Student: A lone tryptophan sits in a helix of our target, a DUF4248 domain-containing protein from Bacteroidales. We start with a nanobody against it, and both chains are numbered sequentially.

Target: MKNSNCETMGDEAEELPVHPYSKSELARAYAPEIGDRSALNRLSRWMRRNEELYSALLQTGYRPTQQIFTCKQVGLIFEYLGRP

Starting nanobody: QVQLVESGGGLVQAGGSLRLACIASGRTSSLIVVAWFRQAPGKEREFVAAIHLNLGRTYYGESVKGRFTISRDNAKNTVYLQMNRLKPEDTAVYFCAAAKRFSRDLPDPSKYRFWGQGTQVTVSS

Tutor: That tryptophan is Trp46. Every structure and binding change here is a computed prediction, not an observation. The starting design is our first incumbent, the best so far, and has no reliable pose on the target.

Student: Does Leu55Phe + Phe102Tyr, in the binder's CDR2 and CDR3, leave binding unchanged?

Tutor: No, predicted binding goes down. Position 55 gains a ring and 102 a hydroxyl, but without a settled pose, no contact explains the loss.

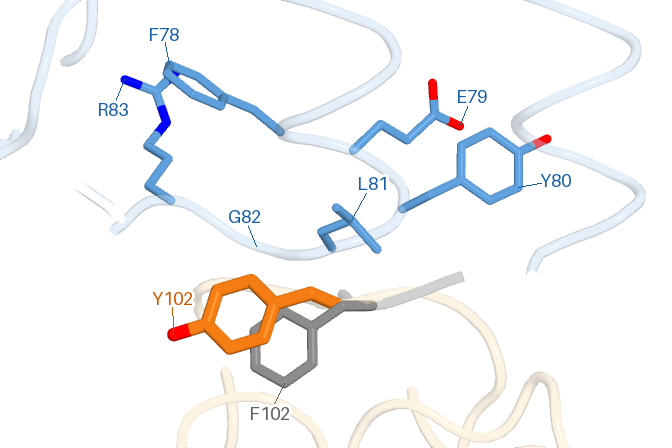
Phe102Tyr near target residues Phe78 to Arg83, with the old side chain gray, the new one orange and the target blue. These views use one predicted model apiece and draw its polar contacts as dashes; the text counts only contacts that most of the models share.

Student: Is Leu55Pro + Arg101Lys likely to hurt the interaction?

Tutor: Yes, it likely does. Proline restricts CDR2's backbone and lysine keeps CDR3's charge, but the placement stays uncertain, and neither can be singled out.

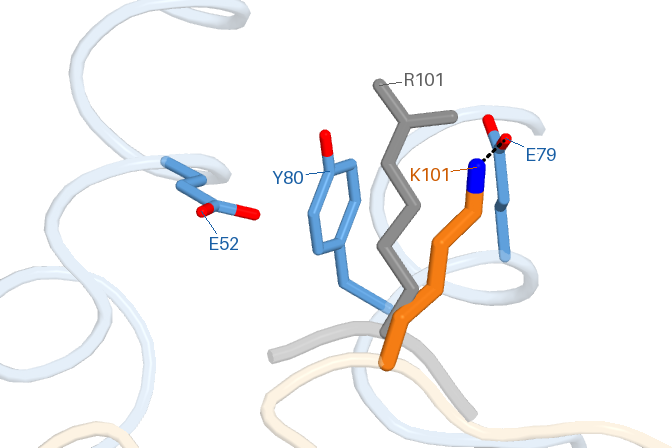
Arg101Lys with the target's Glu52, Glu79 and Tyr80.

Student: Would you keep Phe102Arg + Arg104His or drop it?

Tutor: Drop it; predicted binding suffers. CDR3 loses a hydrophobic ring and its positive charge moves, still without a dependable pose.

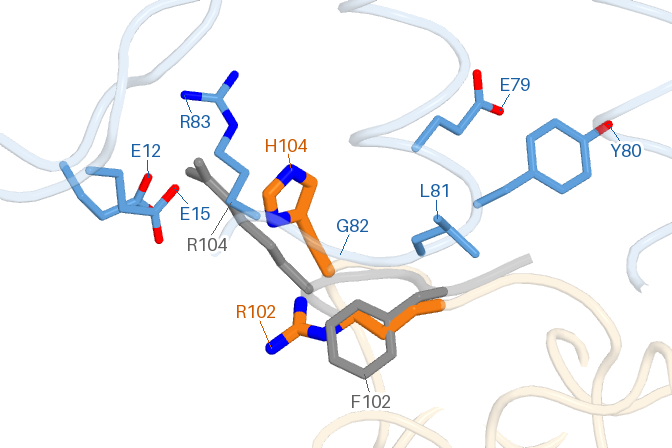
Phe102Arg + Arg104His with target residues including Glu15, Tyr80 and Arg83.

Student: Does binding survive Leu55Asp + Arg101Tyr intact?

Tutor: No, it is predicted to weaken. The binder gains an acid and loses a base, but there are no trustworthy contacts to interpret.

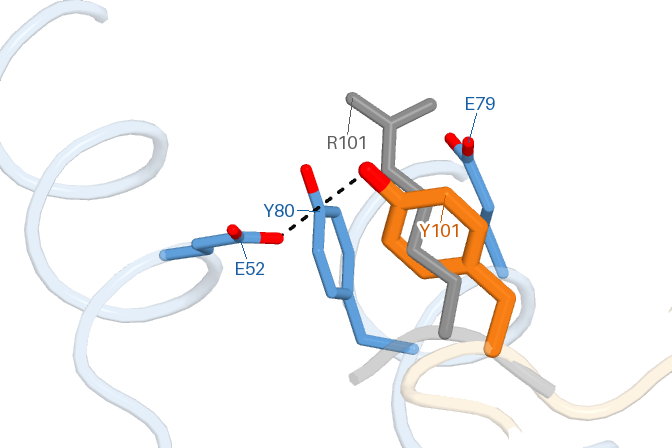
Arg101Tyr beside the target's Glu52, Glu79 and Tyr80.

Student: With Leu55Ile alone, would binding suffer?

Tutor: Yes, in the prediction it would. Only a side-chain branch moves, and the unresolved pose leaves the cause open.

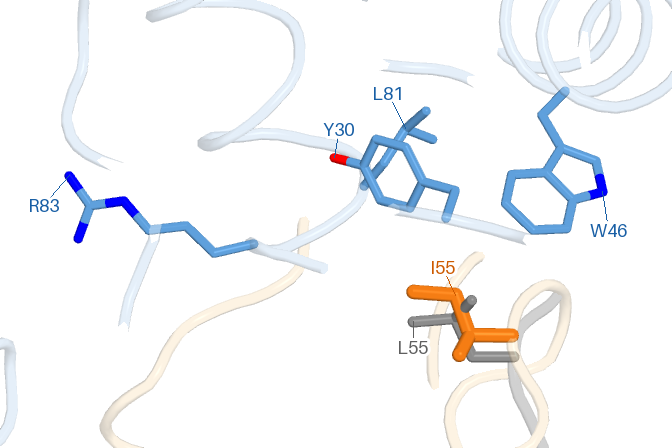
Leu55Ile with the target's Tyr30, Trp46, Leu81 and Arg83.

Student: Does Lys100Gly + Phe102Tyr leave binding as it was?

Tutor: No, computed binding falls. Glycine could loosen CDR3, though that is a guess with the binder still unplaced.

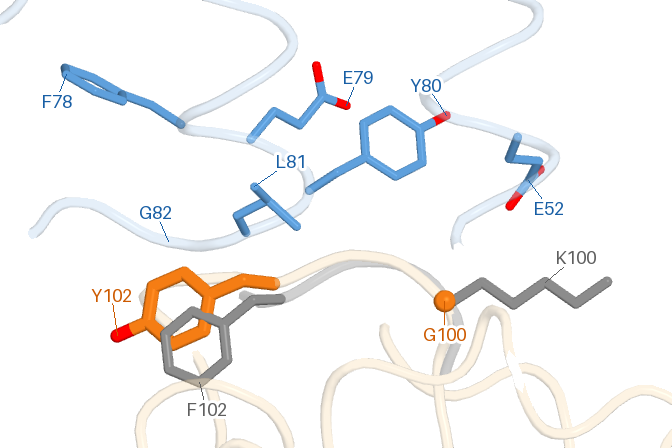
Lys100Gly + Phe102Tyr with the target's Glu52 and Phe78 to Gly82.

Student: Is Arg57Ile, in CDR2, likely to do harm?

Tutor: Yes, it likely weakens binding. A charged hydrogen-bond donor becomes hydrophobic, and no clear pose emerges.

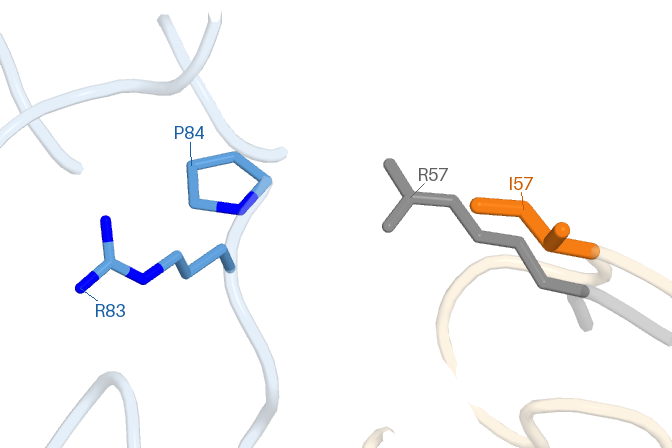
Arg57Ile near the target's Arg83 and Pro84.

Student: And Arg57Glu: keep or drop?

Tutor: Drop it; expected binding declines, again without a firm pose. Both replacements lose, suggesting that the arginine contributes something.

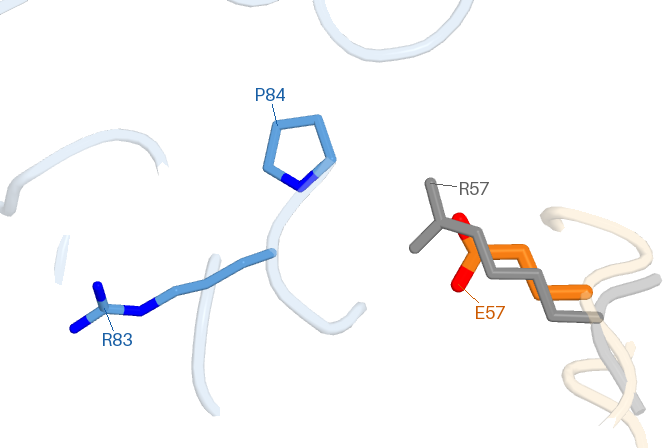
Arg57Glu near the target's Arg83 and Pro84.

Student: Does binding come through Lys100Pro + Arg104Ser intact?

Tutor: Yes, it is predicted to stay about the same. Removing two CDR3 charges doesn't settle the pose, and the starting design remains the incumbent.

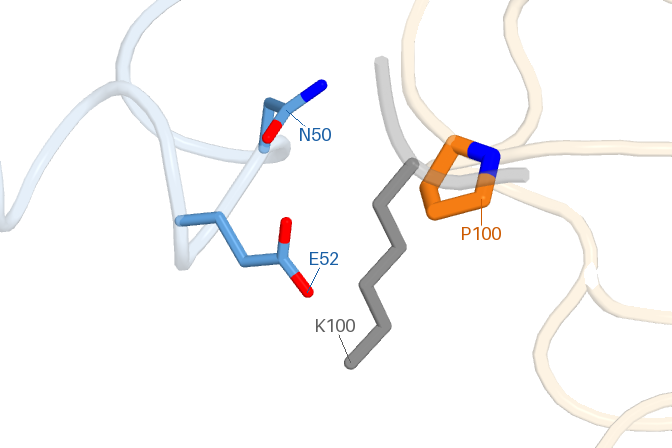
Lys100Pro with the target's Asn50 and Glu52.

Student: If Phe102Trp were made, would binding suffer?

Tutor: No, predicted binding improves greatly, and this becomes the incumbent. A confident pose appears, with the binder's Trp102 lying against the target's loop residue Gly82 and forming a backbone-to-backbone hydrogen bond with the target's Tyr80.

Glycine has no side chain, so it leaves room for a broad, flat ring. The hydrogen bond doesn't itself require tryptophan; plausibly the larger ring holds CDR3 where it can form.

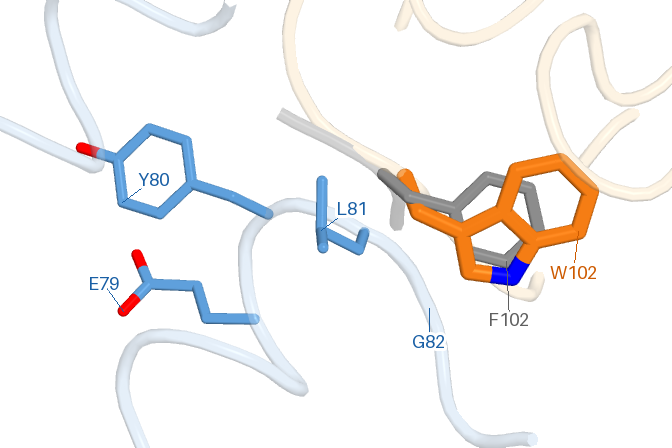
Phe102Trp with the target's Glu79, Tyr80, Leu81 and Gly82.

Student: Does adding Ile32Leu + Asn54Leu leave binding unchanged?

Tutor: No, predicted binding rises, and both carry forward. In CDR1, Ile32 touched the target's Leu81, while Leu32 also reaches Trp46. In CDR2, Asn54 rested on Trp46, while Leu54 nestles among the target's Tyr30, Arg42, Trp46 and Leu81.

The binder's Leu53 now meets Trp46 too, and its Leu55 shifts from Trp46 to the target's Tyr30 and Pro84. Binder Ser30 loses its packing against target Asn50, and binder Arg101 its hydrogen bond to target Tyr80. Fuller coverage of a hydrophobic patch probably outweighs those losses, though the credit belongs to the pair.

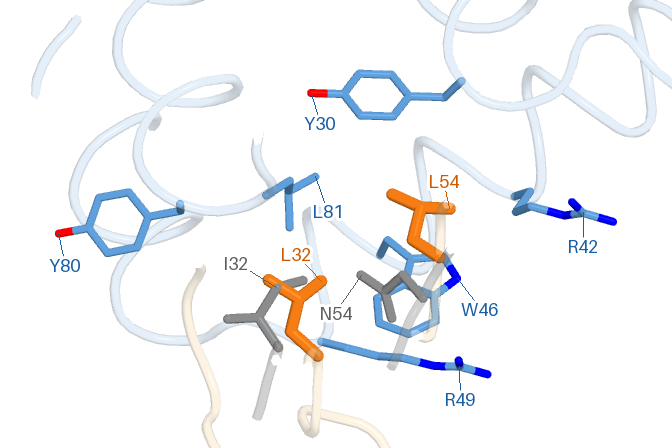
Ile32Leu + Asn54Leu among target residues including Tyr30, Arg42, Trp46 and Leu81.

Student: Is Leu54Phe likely to hurt?

Tutor: Yes, it likely does, so leucine stays. Phe54 keeps all of leucine's partners, adds the target's Leu43, and makes a backbone hydrogen bond to the target's Arg42. However, the binder's Leu55 and Arg57 both stop packing against the target's Pro84. The bulkier ring may shift CDR2, gaining locally at its neighbors' expense.

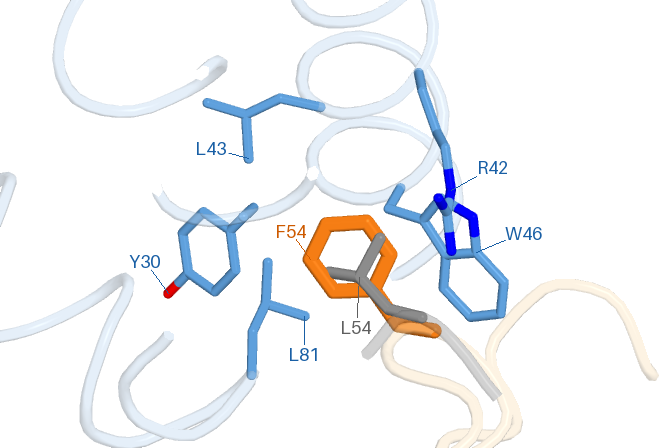
Leu54Phe with the target's Tyr30, Arg42, Leu43, Trp46 and Leu81.

Student: Would you keep Ser30Arg + Leu53Val?

Tutor: Drop it; predicted binding suffers badly, and the pose becomes unreliable. The binder's Ser30 only grazed the target's Arg49 and Asn50, while its Leu53 leaned on Trp46. Arginine might be repelled by Arg49, or the shorter valine might miss Trp46.

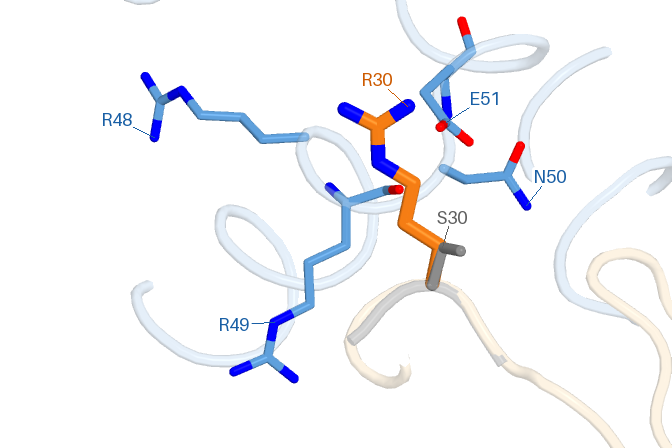
Ser30Arg, laid onto the earlier design's pose, with the target's Arg48, Arg49, Asn50 and Glu51.

Student: Does binding survive Leu55Lys + Lys100Arg?

Tutor: No, it weakens sharply in the prediction, and no dependable pose remains. Leu55 sat against the target's Tyr30 and Pro84, rings that should suit a hydrophobic partner better than a charged one. Lys100 bonded to the target's Asn50 through its backbone, which arginine could also do. I suspect position 55, but the pair can't establish that.

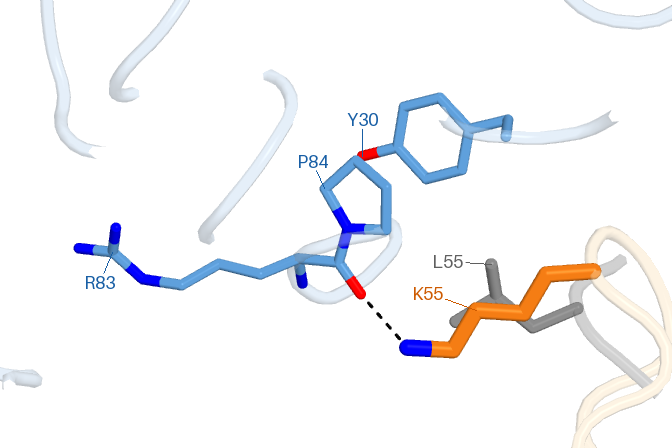
Leu55Lys with the target's Tyr30, Arg83 and Pro84.

Student: Would binding suffer with Leu32Trp + Arg104Tyr?

Tutor: Yes, a large loss is predicted, and the placement turns uncertain. Leu32 fitted against the target's Trp46 and Leu81, where tryptophan may be too big. Arg104 lay near the target's like-charged Arg83, so replacing it might have eased repulsion, but any such benefit is hidden.

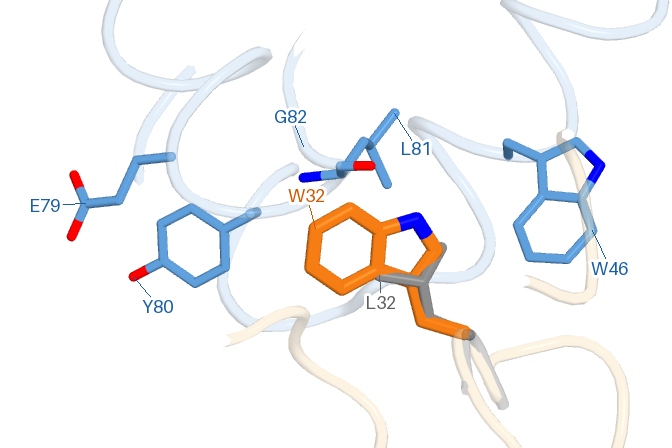
Leu32Trp, laid onto the earlier design's pose, with the target's Trp46 and Glu79 to Gly82.

Student: Does Ser30Pro + Arg101Lys leave binding unchanged?

Tutor: No, computed binding goes up, giving a new incumbent. Where serine barely reached the target, the binder's Pro30 packs against Trp46 and Arg49, although its neighbor Ser29 stops packing on Arg49. Lys101 retains arginine's salt bridge to the target's Glu79 and its contact with Tyr80, and now packs against Glu79 as well.

Proline may add nonpolar contact while steadying CDR1, but neither mutation is isolated. Arg101Lys also appeared in an earlier losing pair, so its company and background may matter.

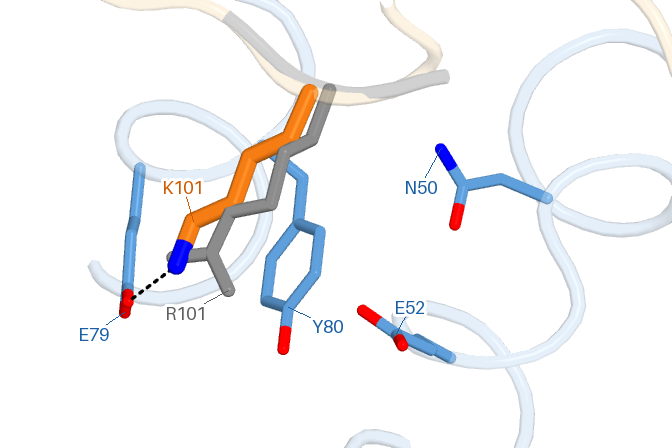
Arg101Lys with the target's Asn50, Glu52, Glu79 and Tyr80.

Student: Is Arg27Ser + Leu55Lys likely to hurt the interaction?

Tutor: Yes, it likely hurts a great deal. CDR1 position 27 has no steady target contact before or after. Lys55 still touches the target's Pro84 and gains a hydrogen bond to the backbone of Arg83, but leaves Tyr30. Meanwhile, the binder's Arg57 loses its hydrogen bonds to the backbone of Arg83 and Pro84.

Lysine seems to compete with Arg57 for the target's tail. Both variants containing Leu55Lys fare far worse, which points to it without ruling out its partners.

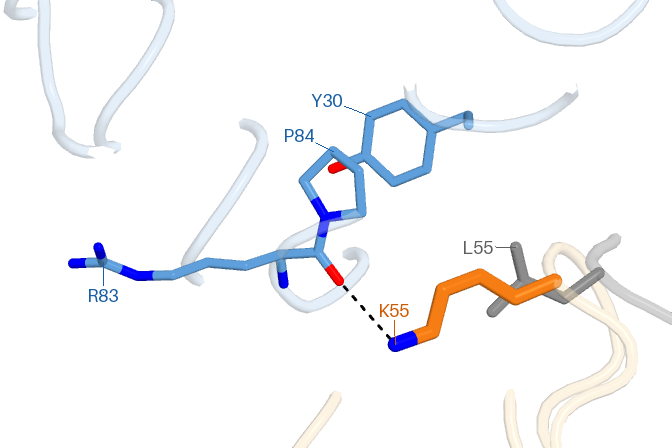
Leu55Lys beside the target's Tyr30, Arg83 and Pro84.

Student: Which design comes out best overall?

Tutor: The one carrying Ser30Pro + Ile32Leu + Asn54Leu + Arg101Lys + Phe102Trp. It is predicted to bind far better than the start, with a confidently modelled interface.

Final nanobody: QVQLVESGGGLVQAGGSLRLACIASGRTSPLLVVAWFRQAPGKEREFVAAIHLLLGRTYYGESVKGRFTISRDNAKNTVYLQMNRLKPEDTAVYFCAAAKKWSRDLPDPSKYRFWGQGTQVTVSS

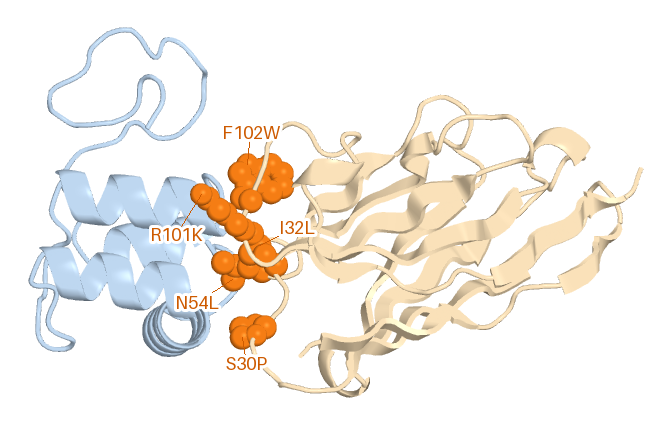
The final complex, with the target pale blue, the binder pale orange and side chains that differ from the start as orange spheres.

Student: So what does this target want from a binder?

Tutor: The predictions favor compact hydrophobic side chains around its Trp46, Leu81 and Tyr30, supplied by the binder's Pro30 and leucines 32, 53, 54 and 55. They also favor tryptophan at binder position 102, lying over the target's Leu81 and Gly82 with its backbone bonded to Tyr80. That is the only large gain traced to one mutation.

Polar contacts complete the modelled interface. The binder's Arg57 bonds to the backbone of the target's Arg83 and Pro84, and its His52 to that of Leu81. Binder Lys101 and Arg104 form salt bridges with target Glu79 and Glu15, while binder Ser29 and the backbone of Lys100 bond to target Glu51 and Asn50.

The predictions argue against phenylalanine at binder position 54 and against replacing Arg57 with isoleucine or glutamate. Less certainly, since they came in pairs, they disfavor lysine at 55, tryptophan at 32, arginine at 30 and valine at 53. They favor filling the hydrophobic patch without dislodging the contacts around it.